# Fitting a minibinder to a DUF4265 domain

An exposed protein surface poses a double problem: its greasy side chains need covering, while any polar group buried along with them needs a partner to replace water. This site, on a DUF4265 domain-containing protein from Paenibacillus baekrokdamisoli, offered a 74-residue minibinder both a hydrophobic patch and a strand edge flanked by charges. All structures here, and every gain, loss or tie, were computational estimates rather than measurements.

Target sequence: MQLCFDGMGREIEILDVTQIDVDTVRMEENPIFTDRVSFGDIIKVREDKDTYHYIETLKKSKLARYTWLLTKEASESQALMELKNQVMRMNGNFQQVFGGLVIINVPVDSEFNVEEAINNIVER

Starting binder: SSEKARLLLALVKVILKLLSEGEEEIAERIIELAEKVAEEDTEEAISDLIDYLEEEFGHAIDEDLVRYPFIKRQ

The binder's helices lay over the target's Phe33, Leu69 and Phe98, and its short strand paired with the target's Ile12 and Ile14. Each trial was compared with the parent sequence, meaning the best design up to that point.

## The binder's strand and nearby loops

Trial 1 combined Pro69Arg in the strand with Lys72Val and Arg73His in the tail, and ranked better. Arg69 kept proline's backbone bond and side-chain contact with target Ile14, while Val72, like lysine, only grazed target Arg10. His73 gained a backbone hydrogen bond and close contact with Arg10, plausibly extending the pairing. All three changes entered the parent sequence.

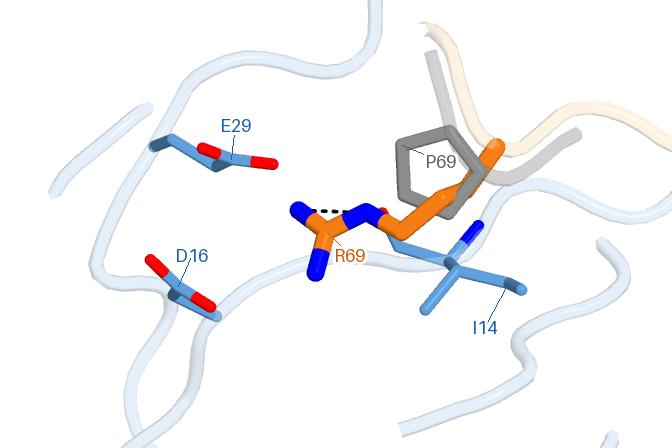
Pro69Arg near target Ile14, Asp16 and Glu29, with the old side chain gray, the new one orange and target residues blue. In every panel, a dashed line is a polar contact in that particular model; the description keeps to bonds found in a majority of the models.

With Leu7Thr, Gly58Gln and Val72Ala, trial 2 was a poorer predicted binder. Loop residue Gln58 reached target Leu69, Phe98 and Gly100, but the binder's neighbouring Phe57 and His59 lost hydrogen bonds to target Gly100 and Glu76, suggesting crowding. The smaller Thr7 in helix 1 mostly let go of target Phe33, and Ala72 made no lasting contact.

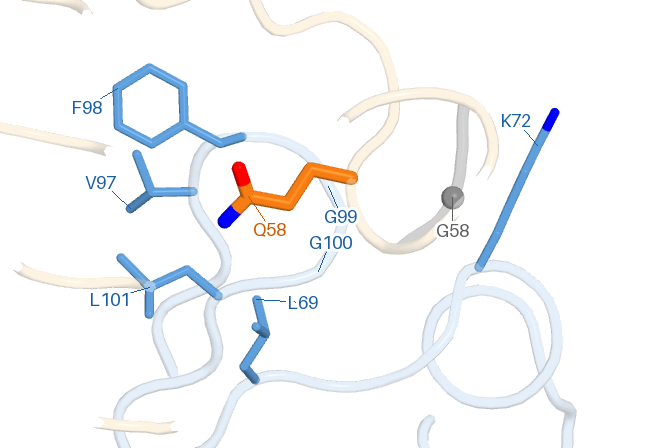
Gly58Gln among target Leu69, Phe98 and Gly100.

Predicted affinity fell sharply in trial 3, with Asp64Leu in helix 4 and Arg69Tyr. Leu64 touched target Leu69 and Phe98, but could not replace aspartate's hydrogen bond to the Phe98 backbone. Tyr69 left target Ile14, and the binder docked differently.

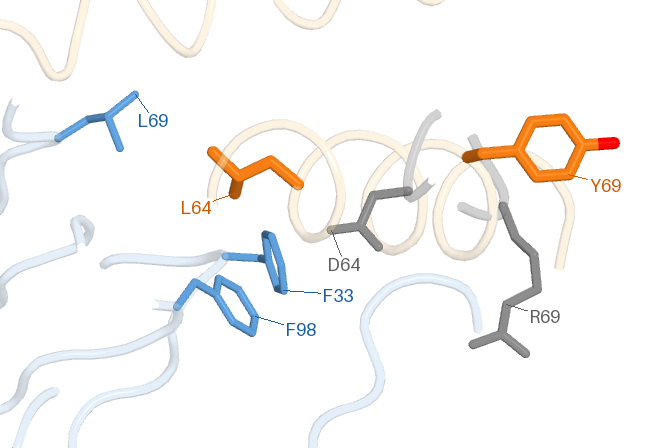
Asp64Leu and Arg69Tyr with target Phe33, Leu69 and Phe98, the old binder overlaid on the new pose.

Trial 4, carrying Glu54Arg, Arg69Met and Phe70Leu, ranked far worse. Position 54 in helix 3 stayed peripheral. The binder shifted and its strand came away: Met69 lost target Ile14, Leu70 lost the ring's contacts with target Glu11 through Glu13 and Phe33, and the tail's backbone bonds vanished.

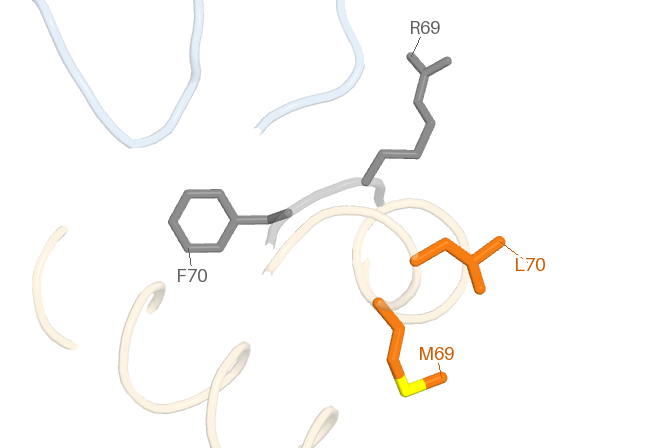
Phe70Leu and Arg69Met, with the old binder overlaid on the new pose and no target residue near enough to draw.

Glu54Lys and Arg69Trp, in trial 5, were predicted to diminish binding greatly. No reliable docking emerged, so contacts could not explain the result. Glu54 had only brushed target Lys72, which made the bulky tryptophan in the paired strand a plausible, unproven cause.

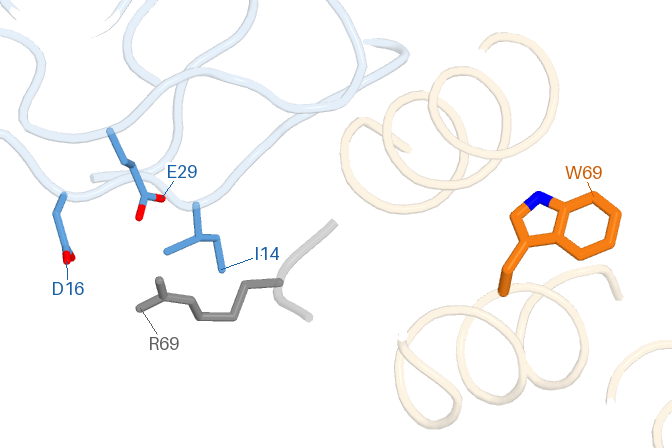
Arg69Trp overlaid on the earlier pose, near target Ile14, Asp16 and Glu29.

## The hydrophobic patch and its rim

Trial 6 introduced Ala10Ser, Phe57Tyr and Asp64Phe, giving a much poorer predicted binder. Ser10 in helix 1 still met target Phe33, and Tyr57 in helix 3 added target Leu70 to its Leu69 contact. Phe64 spread over target Ile32, Phe33, Val97 and Phe98, but gave up the hydrogen bond, and binder Leu65 lost Phe98. Broader hydrophobic contact apparently did not compensate.

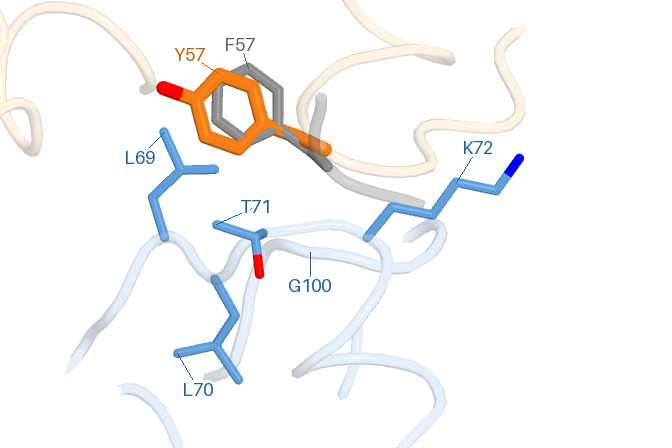
Phe57Tyr beside target Leu69, Leu70 and Gly100.

Ile15Phe and Phe70Tyr were predicted to boost binding in trial 7. In helix 1, isoleucine had reached only target Leu69, whereas the larger ring also covered Phe98 and Leu101. Tyr70 lost target Ile12 but added a hydrogen bond to Glu11, suiting that polar rim. Both changes were kept.

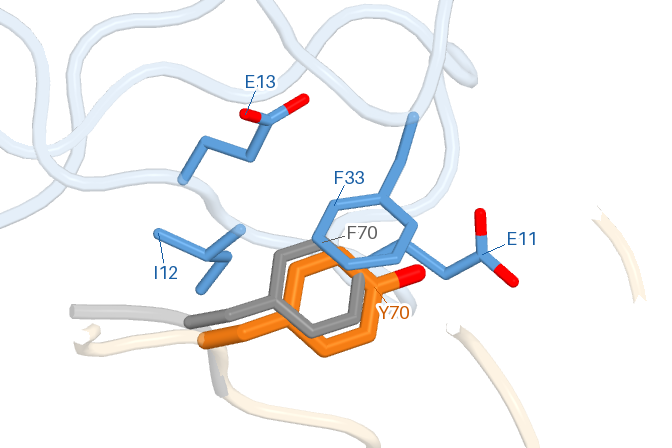
Phe70Tyr with target Glu11, Ile12, Glu13 and Phe33.

Trial 8 made the changes Leu7Ile, Ile61Val and Leu65Tyr, and predicted affinity fell. Ile7 lost target Phe33. In helix 4, the shorter Val61 lost target Phe98, while Tyr65 merely preserved leucine's contact with it. The β-branched replacements at 7 and 61 probably lacked reach.

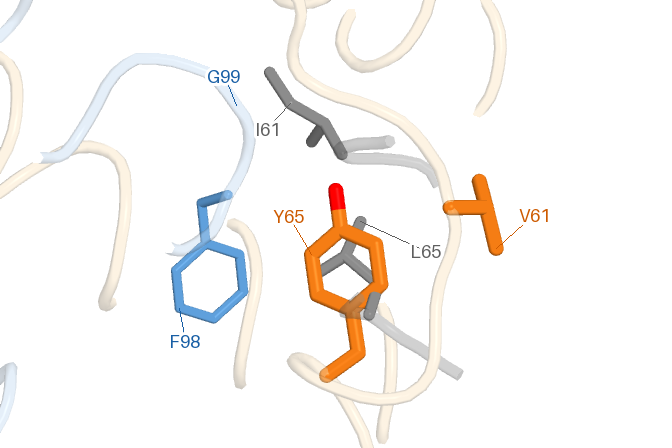
Leu65Tyr and Ile61Val near target Phe98 and Gly99.

Glu56Ile and Ile71Gln left trial 9 ranked about level, so the parent sequence stood. Position 56 in helix 3 still bonded to target Lys72 through the backbone, which needs no particular side chain. In the tail, Gln71 lay against target Ile12 and moved its backbone bond from there to Arg10.

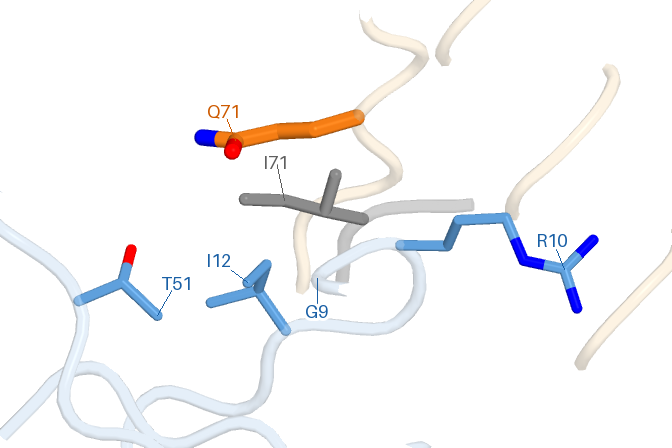
Ile71Gln near target Arg10 and Ile12, the old binder overlaid on the new pose.

## Helix 1 and its neighbours

Trial 10, with Arg6Leu, Lys13Arg and Glu56Gln, was a better predicted binder. Position 6 stayed off the target, and Gln56 kept the backbone bond to target Lys72. Unlike lysine, Arg13 formed a salt bridge with target Glu11, a likely though unisolated contributor. All three changes were carried forward. The strand in this model had also slid, pairing binder Arg67, Arg69 and Ile71 with target Ile14, Ile12 and Arg10, respectively.

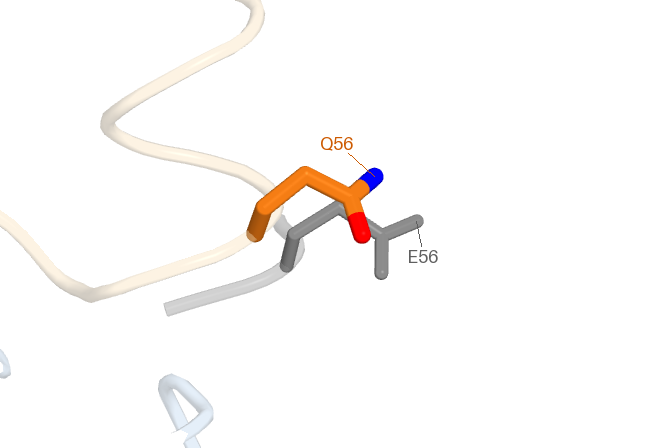
Glu56Gln, with no target residue near enough to draw.

Predicted affinity held roughly steady with Leu18Phe and His59Arg in trial 11, and neither was kept. Phe18 retained target Thr67 but lost Leu69, and Arg59 dropped the loop's hydrogen bonds to target Glu76 and Gly99. New contacts, from binder Val14 to target Leu101 and binder Lys17 to target Asp35, may have offset this.

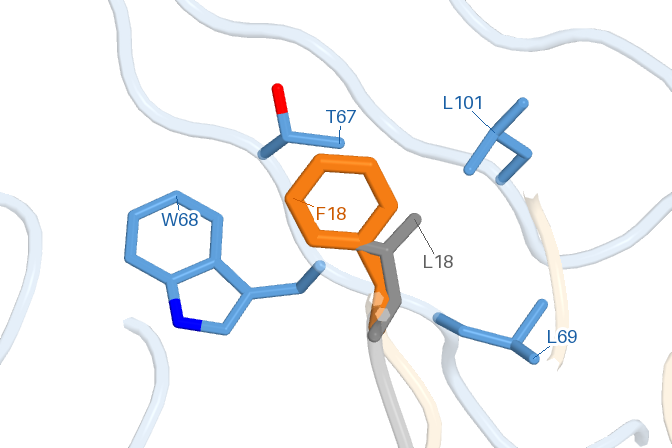
Leu18Phe near target Thr67, Leu69 and Leu101.

Trial 12 applied Phe15Ile and Tyr70Phe, and ranked far worse. Ile15 lost target Phe98 and Leu101, keeping only Leu69, while Phe70 kept target Glu11 but lost Arg10. This reversal of trial 7 supported the pair's value without separating their contributions.

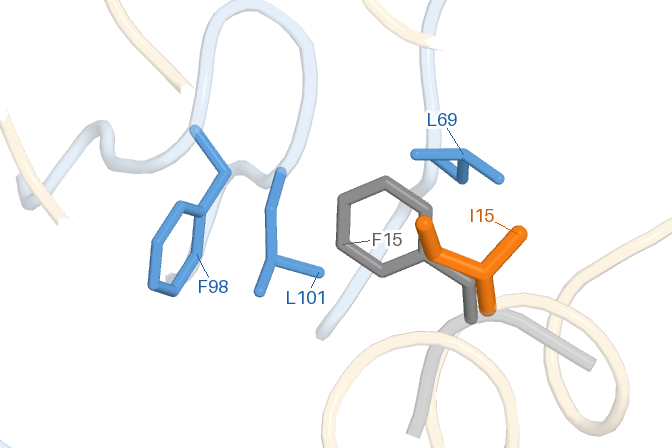
Phe15Ile with target Leu69, Phe98 and Leu101.

In trial 13, Leu11Lys, Leu18Arg and Arg69His lowered predicted affinity steeply. Arg18 gained a salt bridge to target Asp35, but it and Lys11 placed charges against target Leu69 and Phe98, respectively, probably at a cost in lost hydration. His69 traded its backbone bond to target Ile12 for contact with Ile14.

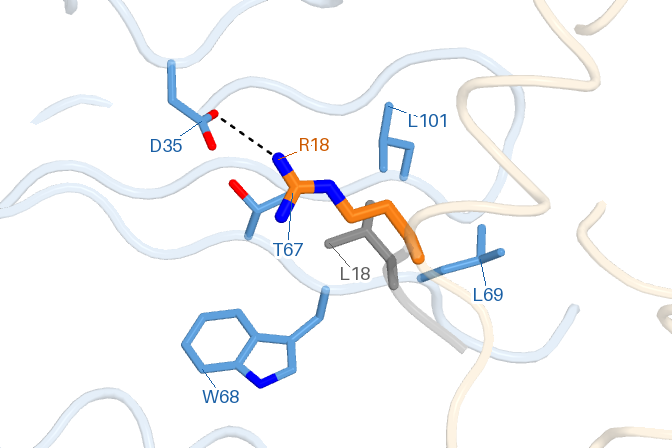
Leu18Arg near target Asp35, Thr67 and Leu69.

Phe15Met, Asp64Asn and Tyr70Phe made trial 14 a poorer predicted binder. Flexible Met15 reached only target Leu69, again suggesting that the ring mattered. Asn64 preserved the hydrogen bond to target Phe98 but lost Val97, and Phe70 kept tyrosine's contacts.

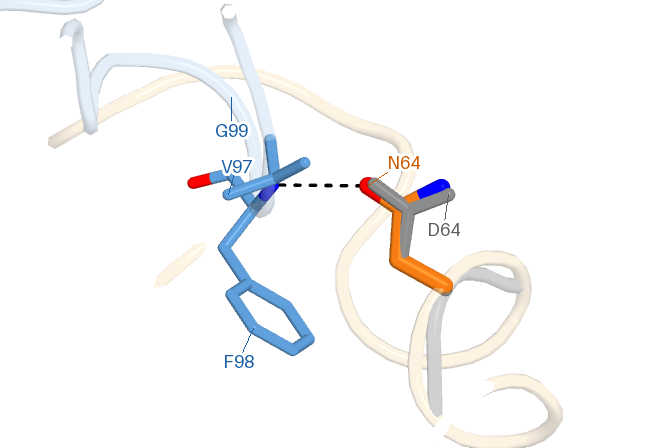
Asp64Asn beside target Val97, Phe98 and Gly99.

## Where the helices and strand meet the target's phenylalanines

Trial 15 tested Leu7Met, Leu11Met and Tyr68Gln, and ranked worse. Met11 held target Phe98, but Met7 lost Phe33. In the strand, Tyr68 had spanned target Glu13, Ile32, Phe33 and Phe98; polar Gln68 only skimmed Ile14. The strand slid back, perhaps for want of that anchor.

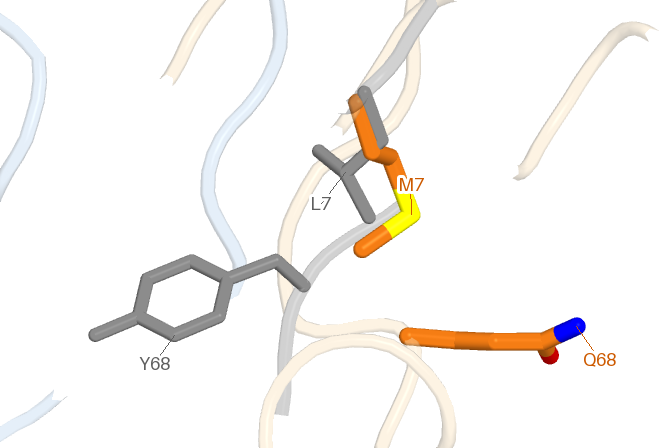
Tyr68Gln and Leu7Met, with the old binder overlaid on the new pose and no target residue near enough to draw.

Leu11Ser, Phe57Tyr and Asp64Glu were predicted to diminish binding severely in trial 16. Each retained its predecessor's contacts, though binder Phe15 lost target Leu101 and binder His59 lost target Glu76. The contacts hardly explained so large a drop, but small, polar Ser11 presumably covered target Phe98 poorly.

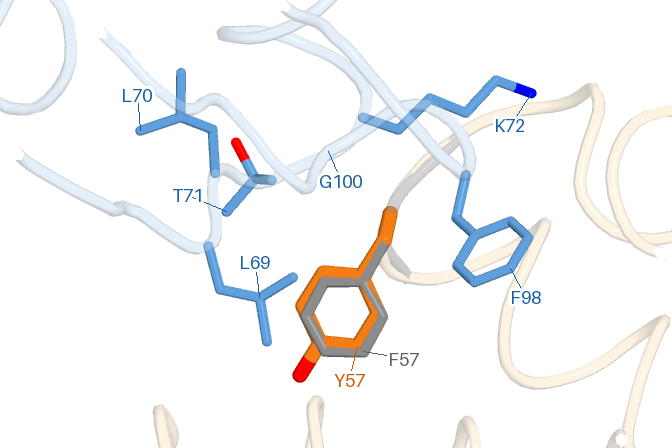
Phe57Tyr near target Leu69, Phe98 and Gly100.

For trial 17, Glu54Asn, Asp64Asn and Tyr68Leu, predicted affinity fell. Asn54 remained peripheral, Asn64 again lost target Val97, and binder Leu65 lost target Phe98. Leu68 touched the same residues as tyrosine, though perhaps less snugly than a flat ring.

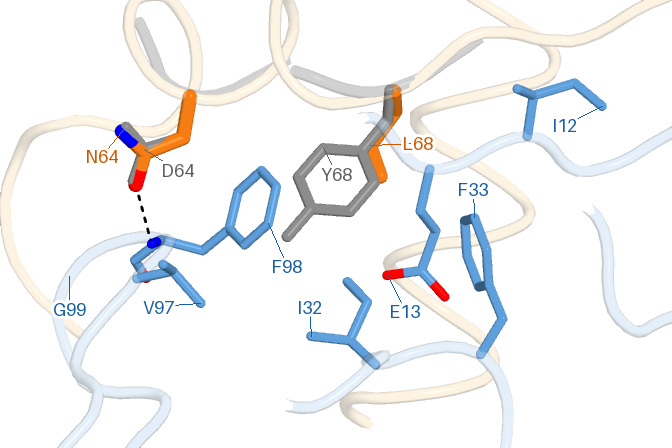
Tyr68Leu and Asp64Asn among target Glu13, Ile32, Phe33, Val97 and Phe98.

Trial 18 brought together Ala10Trp, Arg13Leu and Phe57Tyr, and ranked worse. Trp10 added target Glu11 to its Phe33 contact, and Tyr57 gained a backbone-mediated bond to target Ser75. However, uncharged Leu13 forfeited the Glu11 salt bridge, and binder Arg67 lost its bonds to target Ile14 and Glu29, possibly outweighing those gains.

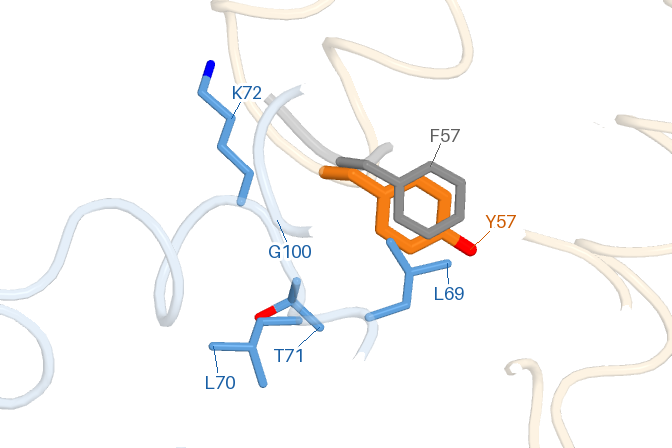
Phe57Tyr with target Leu69, Lys72 and Gly100.

Tyr70Arg and Ile71Leu yielded a poorer predicted binder in trial 19. Arg70 left target Arg10 and Glu11, Leu71 moved to target Ile14, and the strand's backbone bonds broke. As in trial 4, losing the ring at 70 accompanied loss of pairing.

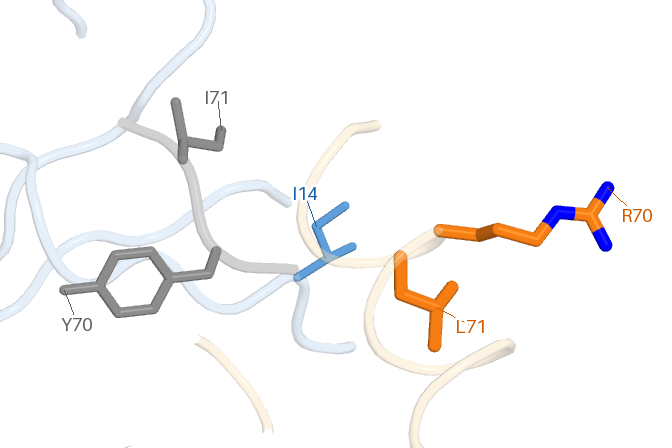
Ile71Leu and Tyr70Arg near target Ile14, the old binder overlaid on the new pose.

## The interface as a whole

The best design came from trial 10 and held the changes of trials 1, 7 and 10. It ranked far better than the start, with a confidently predicted interface.

Final binder: SSEKALLLLALVRVFLKLLSEGEEEIAERIIELAEKVAEEDTEEAISDLIDYLEEQFGHAIDEDLVRYRYIVHQ

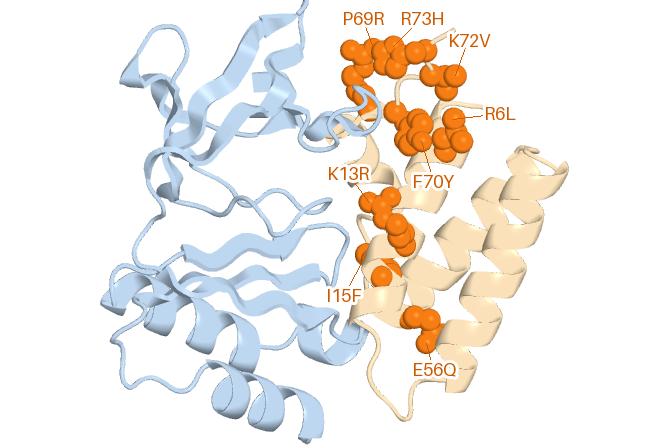
The final complex, with the target pale blue, the binder pale orange and side chains differing from the start as orange spheres.

Because changes came in groups, individual preferences remained inferences. The predictions favored hydrophobic cover for the target's Phe33, Leu69, Phe98 and Leu101, supplied by the binder's Leu7, Leu11, Phe15, Leu18, Phe57, Ile61 and Tyr68. They also favored a backbone-paired strand carrying Arg69 and Tyr70, along with two polar binder residues: Asp64, bonded to the target's Phe98 backbone, and Arg13, bridging to target Glu11.

Designs fared worse when they put polar or shorter side chains on the patch, replaced binder Asp64 or Arg69, removed the rings at binder positions 15, 68 or 70, or carried tyrosine at 57. Extra contacts seemed of little use when they displaced existing packing or backbone hydrogen bonds.